Scientist: Which surface does the binder cover on this translational machinery protein from Bradyrhizobium?

Colleague: In the models, a patch of loops and strands beside the end of a helix. Structures and outcomes here are all computed, and no affinity is measured.

Scientist: Here is the target: MSSTATPKTTTTHAHAIVWIDHLTAKIFGMGLTDVDTIVVPAHLASSHLHHKANSVGAGKVESDPNFLVTIGQALQNCTNVLIMGPGNEKTELLHHLQDTHPNIILRVEASDHPTDKEIIARGKEFFGFA

And the starting binder: SRSLLERVADRTAIKLRREFNKKYGSSKDGRELLQRIFKELMKAIRKNQDELEKIKDEDEIEKIIREIFNEILRALQ

Folding the sequences together gives this model.
């Protein structure tokens, strides 16, 4: 059971699958008995929305300059990572991890709008857990 | 919460990656070989999970995982 006090920021599993697009990265660390999930938003939450009367909806959202760094920190215990995504972010993450975590065994696959269940199932198949 | 077997398997995989890279280098071919070894290792651990979960000595679990890893490495060379 995950702690209810704080969300996880790092997976403790050696294997992970990451789905990444321009909005988020979903990191599914997986092992024999469980899957943990870490979600990293690509954009900073804006704290100034309540002081700017002309904002609409969620207001302006700033890109997080540490998006890829945060993903790398989440994967720091991993030996094997499969990266999926529909766009250029999977290649950007691949290059970032090759530079910052060169010992991780990395693979990239194109993805056609999978559900979270489909992402997890692919990872289990790819890593030999299924 | 993660079982003892799962914690030891994750920790051992990290150690084995470091040892493999130290001995064989971090080439593309080496990384591909290591990925195949880990995939077969996870299959073997899963196939024997019920028996392995009876073991409560972390060092013994690690020893068994290392022996399986080495058997697979020898088979793929």
């Amino acid at each position: 059971m995950s702690s209810t006090a704080t969300p996880k920021t790092t997976t403790t599993h050696a294997h992970a699958i990451v789905w990444i697009d321009h909005l988020t990265a979903k990191i599914f660390g997986m092992g024999l008995t469980d899957v943990d999930t870490i979600v990293v938003p690509a954009h900073l939450a804006s704290s100034h929305l309540h002081h700017k009367a002309n904002s609409v909806g969620a207001g302006k959202v700033e890109s997080d300059p540490n998006f890829l760094v945060t993903i790398g920190q989440a994967l720091q215990n991993c030996t094997n990572v499969l990266i999926m995504g529909p766009g250029n972010e999977k290649t950007e993450l691949l290059h970032h991890l090759q530079d910052t975590h060169p010992n991780i065994i990395l693979r990239v696959e194109a993805s056609d709008h999978p559900t979270d269940k489909e992402i997890i199932a692919r990872g289990k198949e790819f890593f030999g857990f299924a | 919460s993660r079982s003892l077997l799962e914690r030891v398997a994750d920790r051992t995989a990290i150690k084995l990656r470091r040892e493999f890279n130290k001995k064989y280098g971090s080439s593309k071919d080496g990384r591909e070989l290591l990925q195949r070894i880990f995939k077969e290792l996870m299959k073997a651990i899963r196939k024997n999970q019920d028996e392995l979960e009876k073991i409560k000595d972390e060092d013994e679990i690690e020893k068994i995982i290392r022996e399986i890893f080495n058997e697979i490495l020898r088979a793929l060379q």

Colleague: That binder has no convincing docked position to begin with.

Scientist: The first trial pairs D10G in its first helix with M42T in its second. Is predicted binding weaker or stronger?

Colleague: Weaker, most likely. Neither version docks reliably, so contacts can't explain it. Both new residues favor helices less, which may matter.

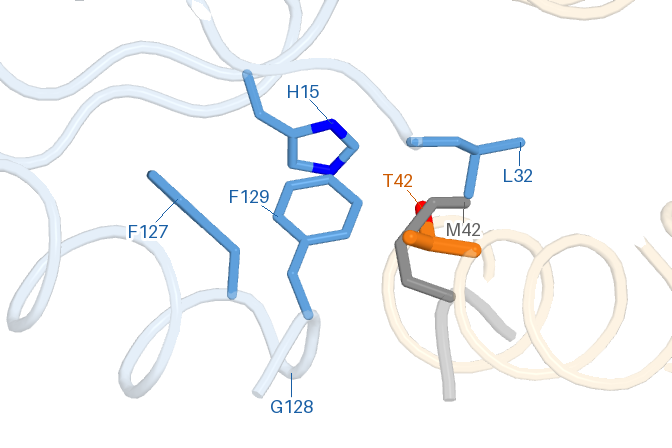
M42T near target H15 and F127 to F129, with the old side chain gray, the new one orange and target residues blue. Throughout, dashed lines are the polar contacts of just the one model drawn; the text follows the consensus of the predictions, so the two can differ.

Scientist: Tighter or looser predicted binding after S26N, in a binder loop?

Colleague: Neither, really. The asparagine only grazes target P102, probably too little to count.

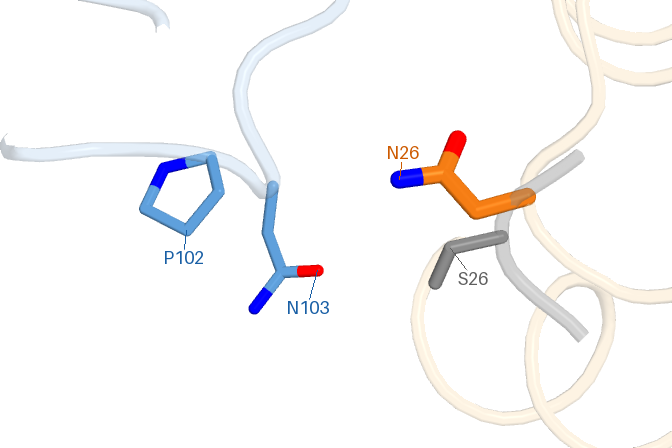
S26N with target P102 and N103.

Scientist: Would L34K with R46N, both in the second helix, make the binder better?

Colleague: Probably not; it looks worse. One edit puts charge on a hydrophobic position and the other removes a long, charged side chain, but without a settled pose the cause is unclear.

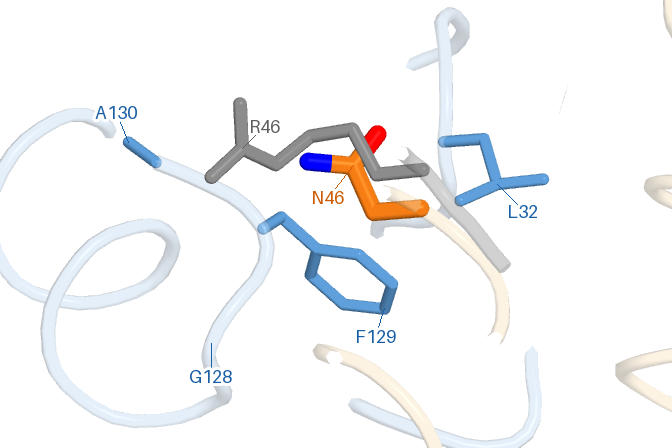
R46N with target L32 and G128 to A130.

Scientist: Could D10L with I45V cost the binder some of its modelled grip?

Colleague: Yes, the predicted grip loosens. The first helix loses an acid and the second a little bulk, with no dependable contacts to interpret. The start remains the current lead.

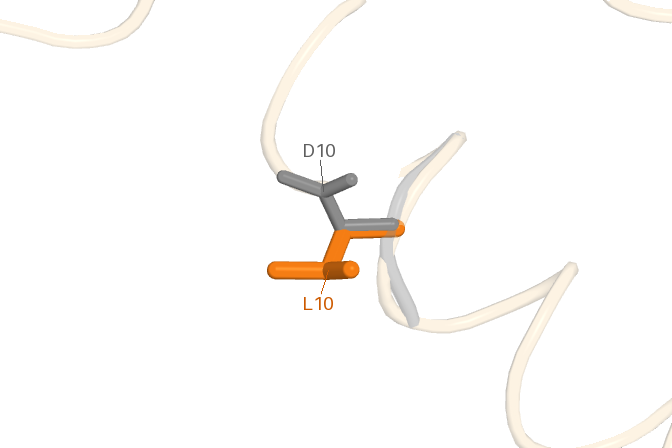
D10L, with the old binder laid onto the new pose and no target residue close enough to draw.

Scientist: With R31Q and M42I, in the second helix, is the variant predicted to bind weaker or stronger?

Colleague: Stronger, most likely. A definite pose emerges, with binder Q31 against target I105 and binder I42 against target H15, G128 and F129. A compact hydrophobe plausibly suits that partly aromatic patch, though the edits share the credit. Both carry forward in the current lead.

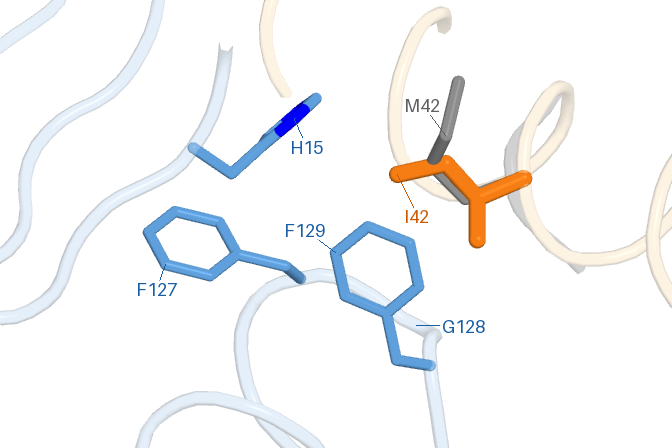
M42I with target H15 and F127 to F129.

Scientist: Tighter or looser in the models after L5M with K39E?

Colleague: Far looser, by prediction. Binder L5 rests on target L32, and binder K39 on target F127 and G128; the variant loses that pose. Reversing the charge near target E125 may hurt, as may the more flexible methionine.

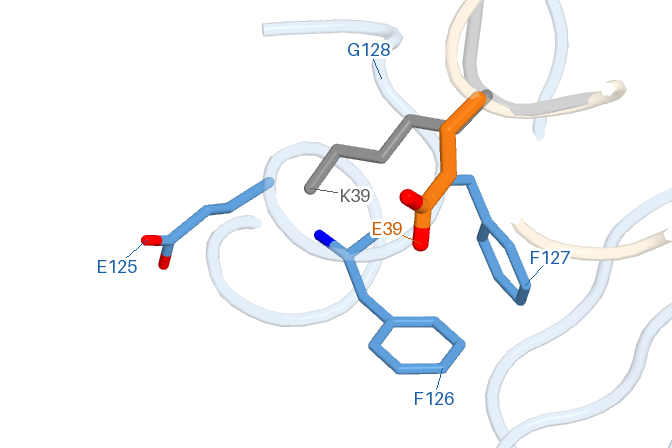
K39E laid onto the earlier pose, with target E125 to G128.

Scientist: Would D10I with F38W improve the binder?

Colleague: Probably not; it looks far worse, with no reliable docking. Binder D10 hydrogen-bonds to target H13 and touches A14, while binder F38 meets target I105. Isoleucine can't make that bond, and tryptophan may be too bulky.

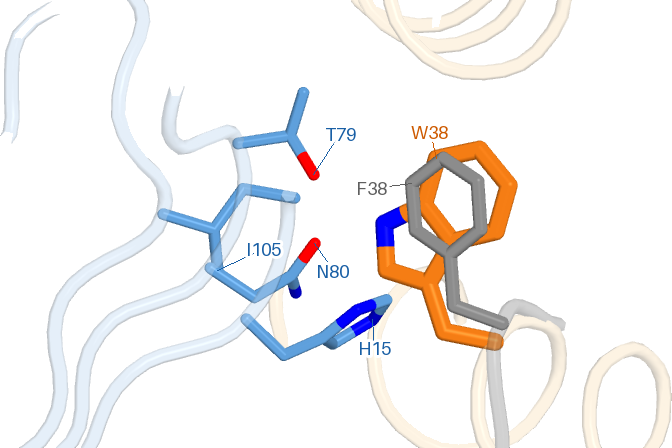
F38W with target H15, T79, N80 and I105.

Scientist: Could D10E with I14T, in the first helix, weaken its predicted hold?

Colleague: Yes, the modelled hold loosens greatly and the pose becomes uncertain. Glutamate keeps the charge but may overreach target H13. Threonine offers less nonpolar surface where binder I14 lies against target N77 and T79. Either could be responsible.

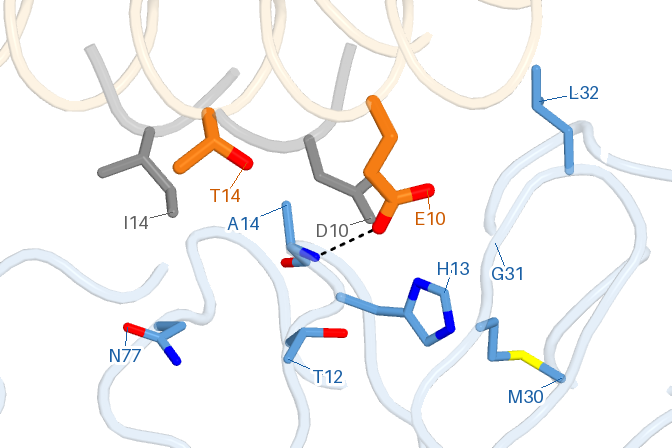
D10E and I14T with target T12 to A14, M30 to L32 and N77.

Scientist: Is the variant with E6F alone predicted to bind weaker or stronger than the current lead?

Colleague: Much weaker, most likely. Binder E6, in the first helix, hydrogen-bonds to target H13 and T33 and to the backbone of L32 and T33. Phenylalanine relieves a like-charge encounter with target D34 but can't make those bonds, which probably explains why the pose is lost.

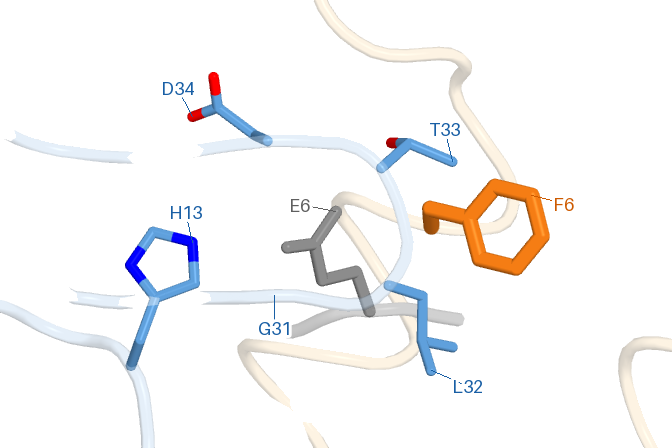
E6F with target H13 and G31 to D34.

Scientist: Tighter or looser computed binding with L5M and I45V together?

Colleague: Far looser, the prediction says, with no stable placement. Binder L5 and I45 both press on target L32, from different helices. Reshaping one and shortening the other may spoil that shared hydrophobic fit.

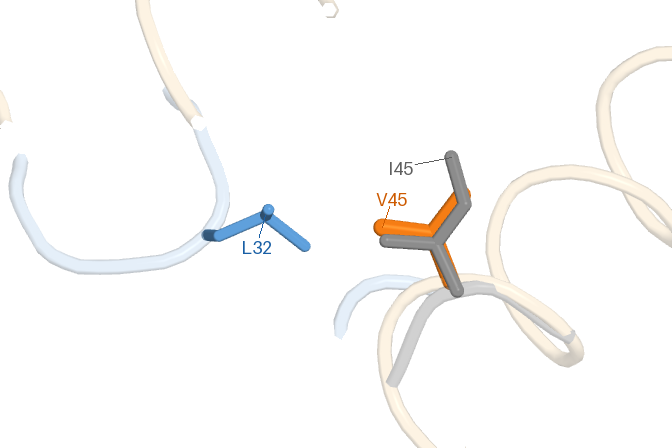
I45V laid onto the earlier pose, with target L32.

Scientist: Would R2E with I42L make a better binder?

Colleague: Probably not; it looks much worse, and the docking is doubtful. Binder R2, in the opening loop, hydrogen-bonds to target T12 and leans on H13; glutamate is shorter and oppositely charged. Leucine also alters the side chain facing target H15 and F129, so the blame can't be divided here.

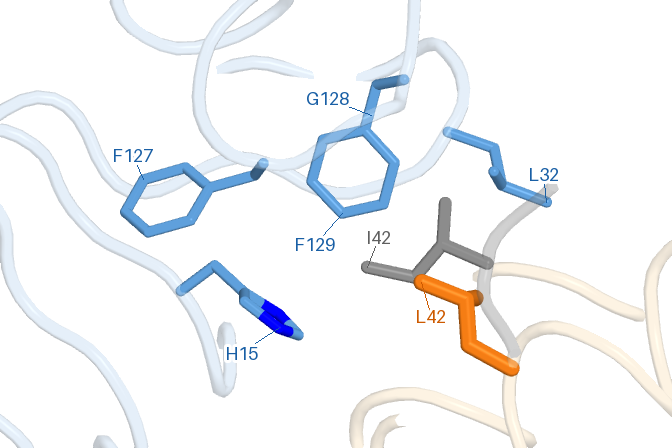
I42L with target H15, L32 and F127 to F129.

Scientist: Could I42L by itself cost some grip in the models?

Colleague: Yes, the predicted grip loosens sharply, and again no pose is trustworthy. Leucine matches isoleucine in size but branches farther from the backbone. I infer that target H15, G128 and F129 need a particular shape as well as hydrophobicity.

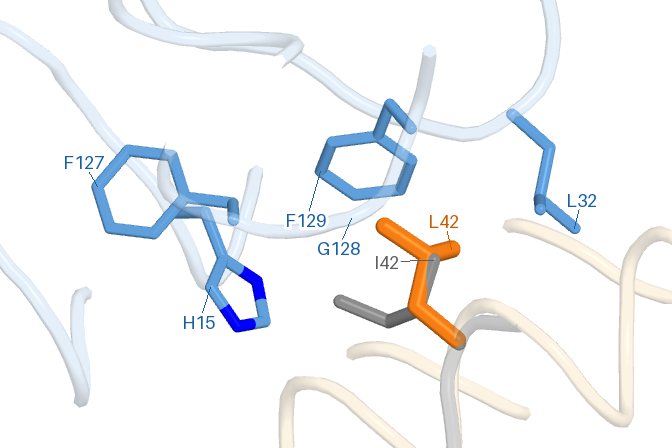
I42L laid onto the earlier pose, with target H15, L32 and F127 to F129.

Scientist: With N21F, in the first helix, is the variant expected to bind weaker or stronger?

Colleague: Much stronger, most likely. The asparagine only brushes target N103, whereas phenylalanine lies against both N103 and I105, plausibly covering exposed nonpolar surface. Elsewhere, binder S1, R2 and E6 gain contacts with target D34. Binder E6 loses its bond to target H13, and binder R17 its bonds to the backbone of target T79 and I104. This becomes the current lead.

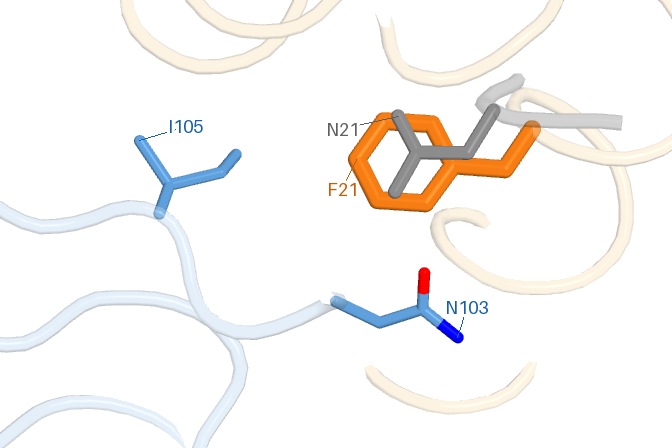
N21F with target N103 and I105.

Scientist: Tighter or looser predicted binding after R2M with K43Y?

Colleague: Far looser, as modelled. Methionine still touches target H13 and D34 but loses arginine's hydrogen bonds to T12, a plausible cause. In the second helix, lysine skims target G128, while tyrosine finds no lasting partner. Binder Q35 also loses its packing with target R107, and binder I42 with target F127.

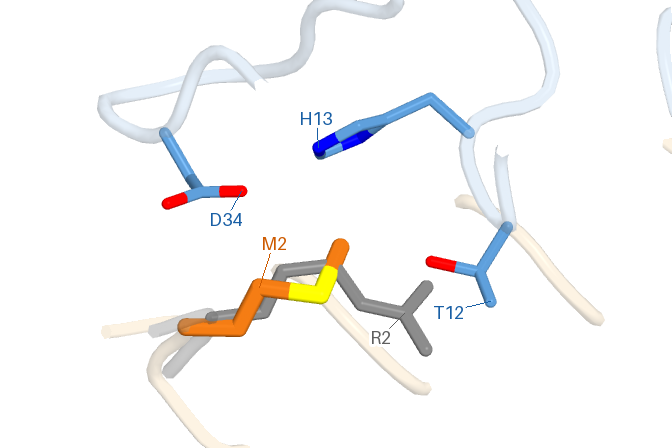
R2M with target T12, H13 and D34.

Scientist: Would F21Y with R46Q improve things?

Colleague: Probably not; it looks far worse, without a credible pose. Tyrosine adds a hydroxyl to the ring facing target N103 and I105. Binder R46 hydrogen-bonds to the backbone of target G128 and F129 and lies along F129 and A130, which glutamine may be too short to manage. Neither edit is isolated.

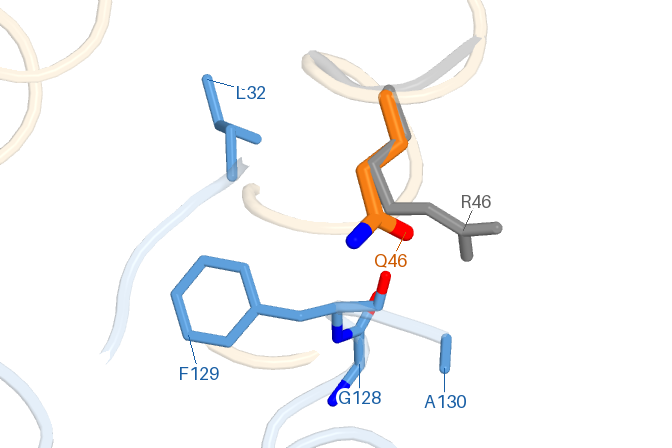
R46Q laid onto the earlier pose, with target L32 and G128 to A130.

Scientist: Could E6D with Q35R cost the binder some of its modelled grip?

Colleague: No, the predicted grip tightens, and both edits are kept. Aspartate retains the hydrogen bonds to target L32 and T33, though it loses packing with H13 and its bond to D34, whose like charge sits close. Arginine, in the second helix, still meets target I105, R107 and F126, but trades a hydrogen bond to R107 for like-charge proximity.

Those contacts don't explain the gain, but shifts elsewhere might. Binder R2 now bonds to target H13, and binder R17 and K39 to the backbone of target T79 and E125, respectively. Against that, binder S1 loses its bond to target D34, binder D10 its bond to target H13, and binder R2 its packing with target T12.

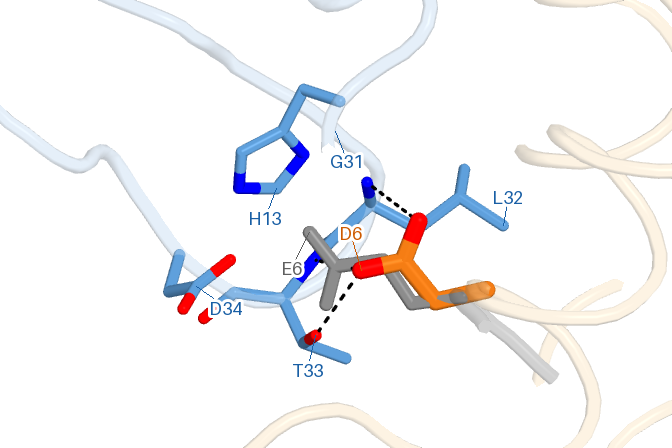
E6D with target H13 and G31 to D34.

Scientist: Which design is best overall?

Colleague: That one, carrying E6D, N21F, R31Q, Q35R and M42I. It has a well-defined modelled interface and is predicted to bind far better than the start.

Its sequence is: SRSLLDRVADRTAIKLRREFFKKYGSSKDGQELLRRIFKELIKAIRKNQDELEKIKDEDEIEKIIREIFNEILRALQ

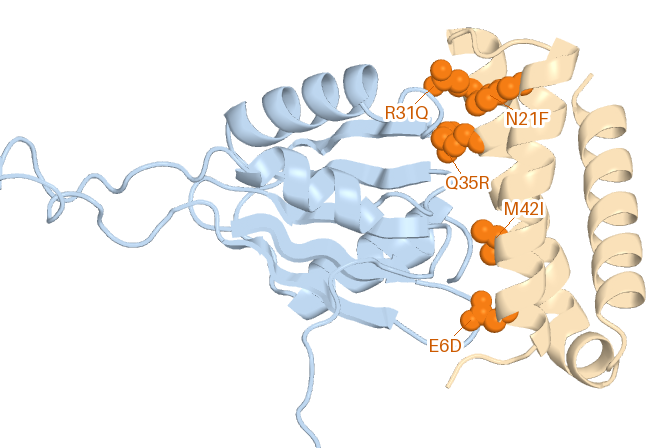
The whole final complex, target pale blue and binder pale orange, with side chains that differ from the start as orange spheres.

Scientist: So what does this target want from a binder?

Colleague: The predictions favor well-fitted hydrophobic side chains at three sites. Binder F21, with L34 nearby, covers target I105. Binder I42 fits against target H15 and F127 to F129. Binder L5 and I45 share target L32.

Around these, they favor polar side chains that reach the target's loops, often its backbone. That means a carboxylate at binder position 6 for target L32 and T33, and aspartate at 10 for target A14. Binder arginines serve at 2 for target T12 and H13, at 17 for target C78, T79 and N103, and at 46 for target G128 and F129. Binder K39 reaches target E125, and binder E32 forms a salt bridge with target R107.

The clearest things to avoid in the binder are phenylalanine at 6 and leucine at 42, each predicted to be very costly alone. Replacing R2, L5, D10, K39, I45 or R46 also looks risky, though that evidence comes only from paired edits.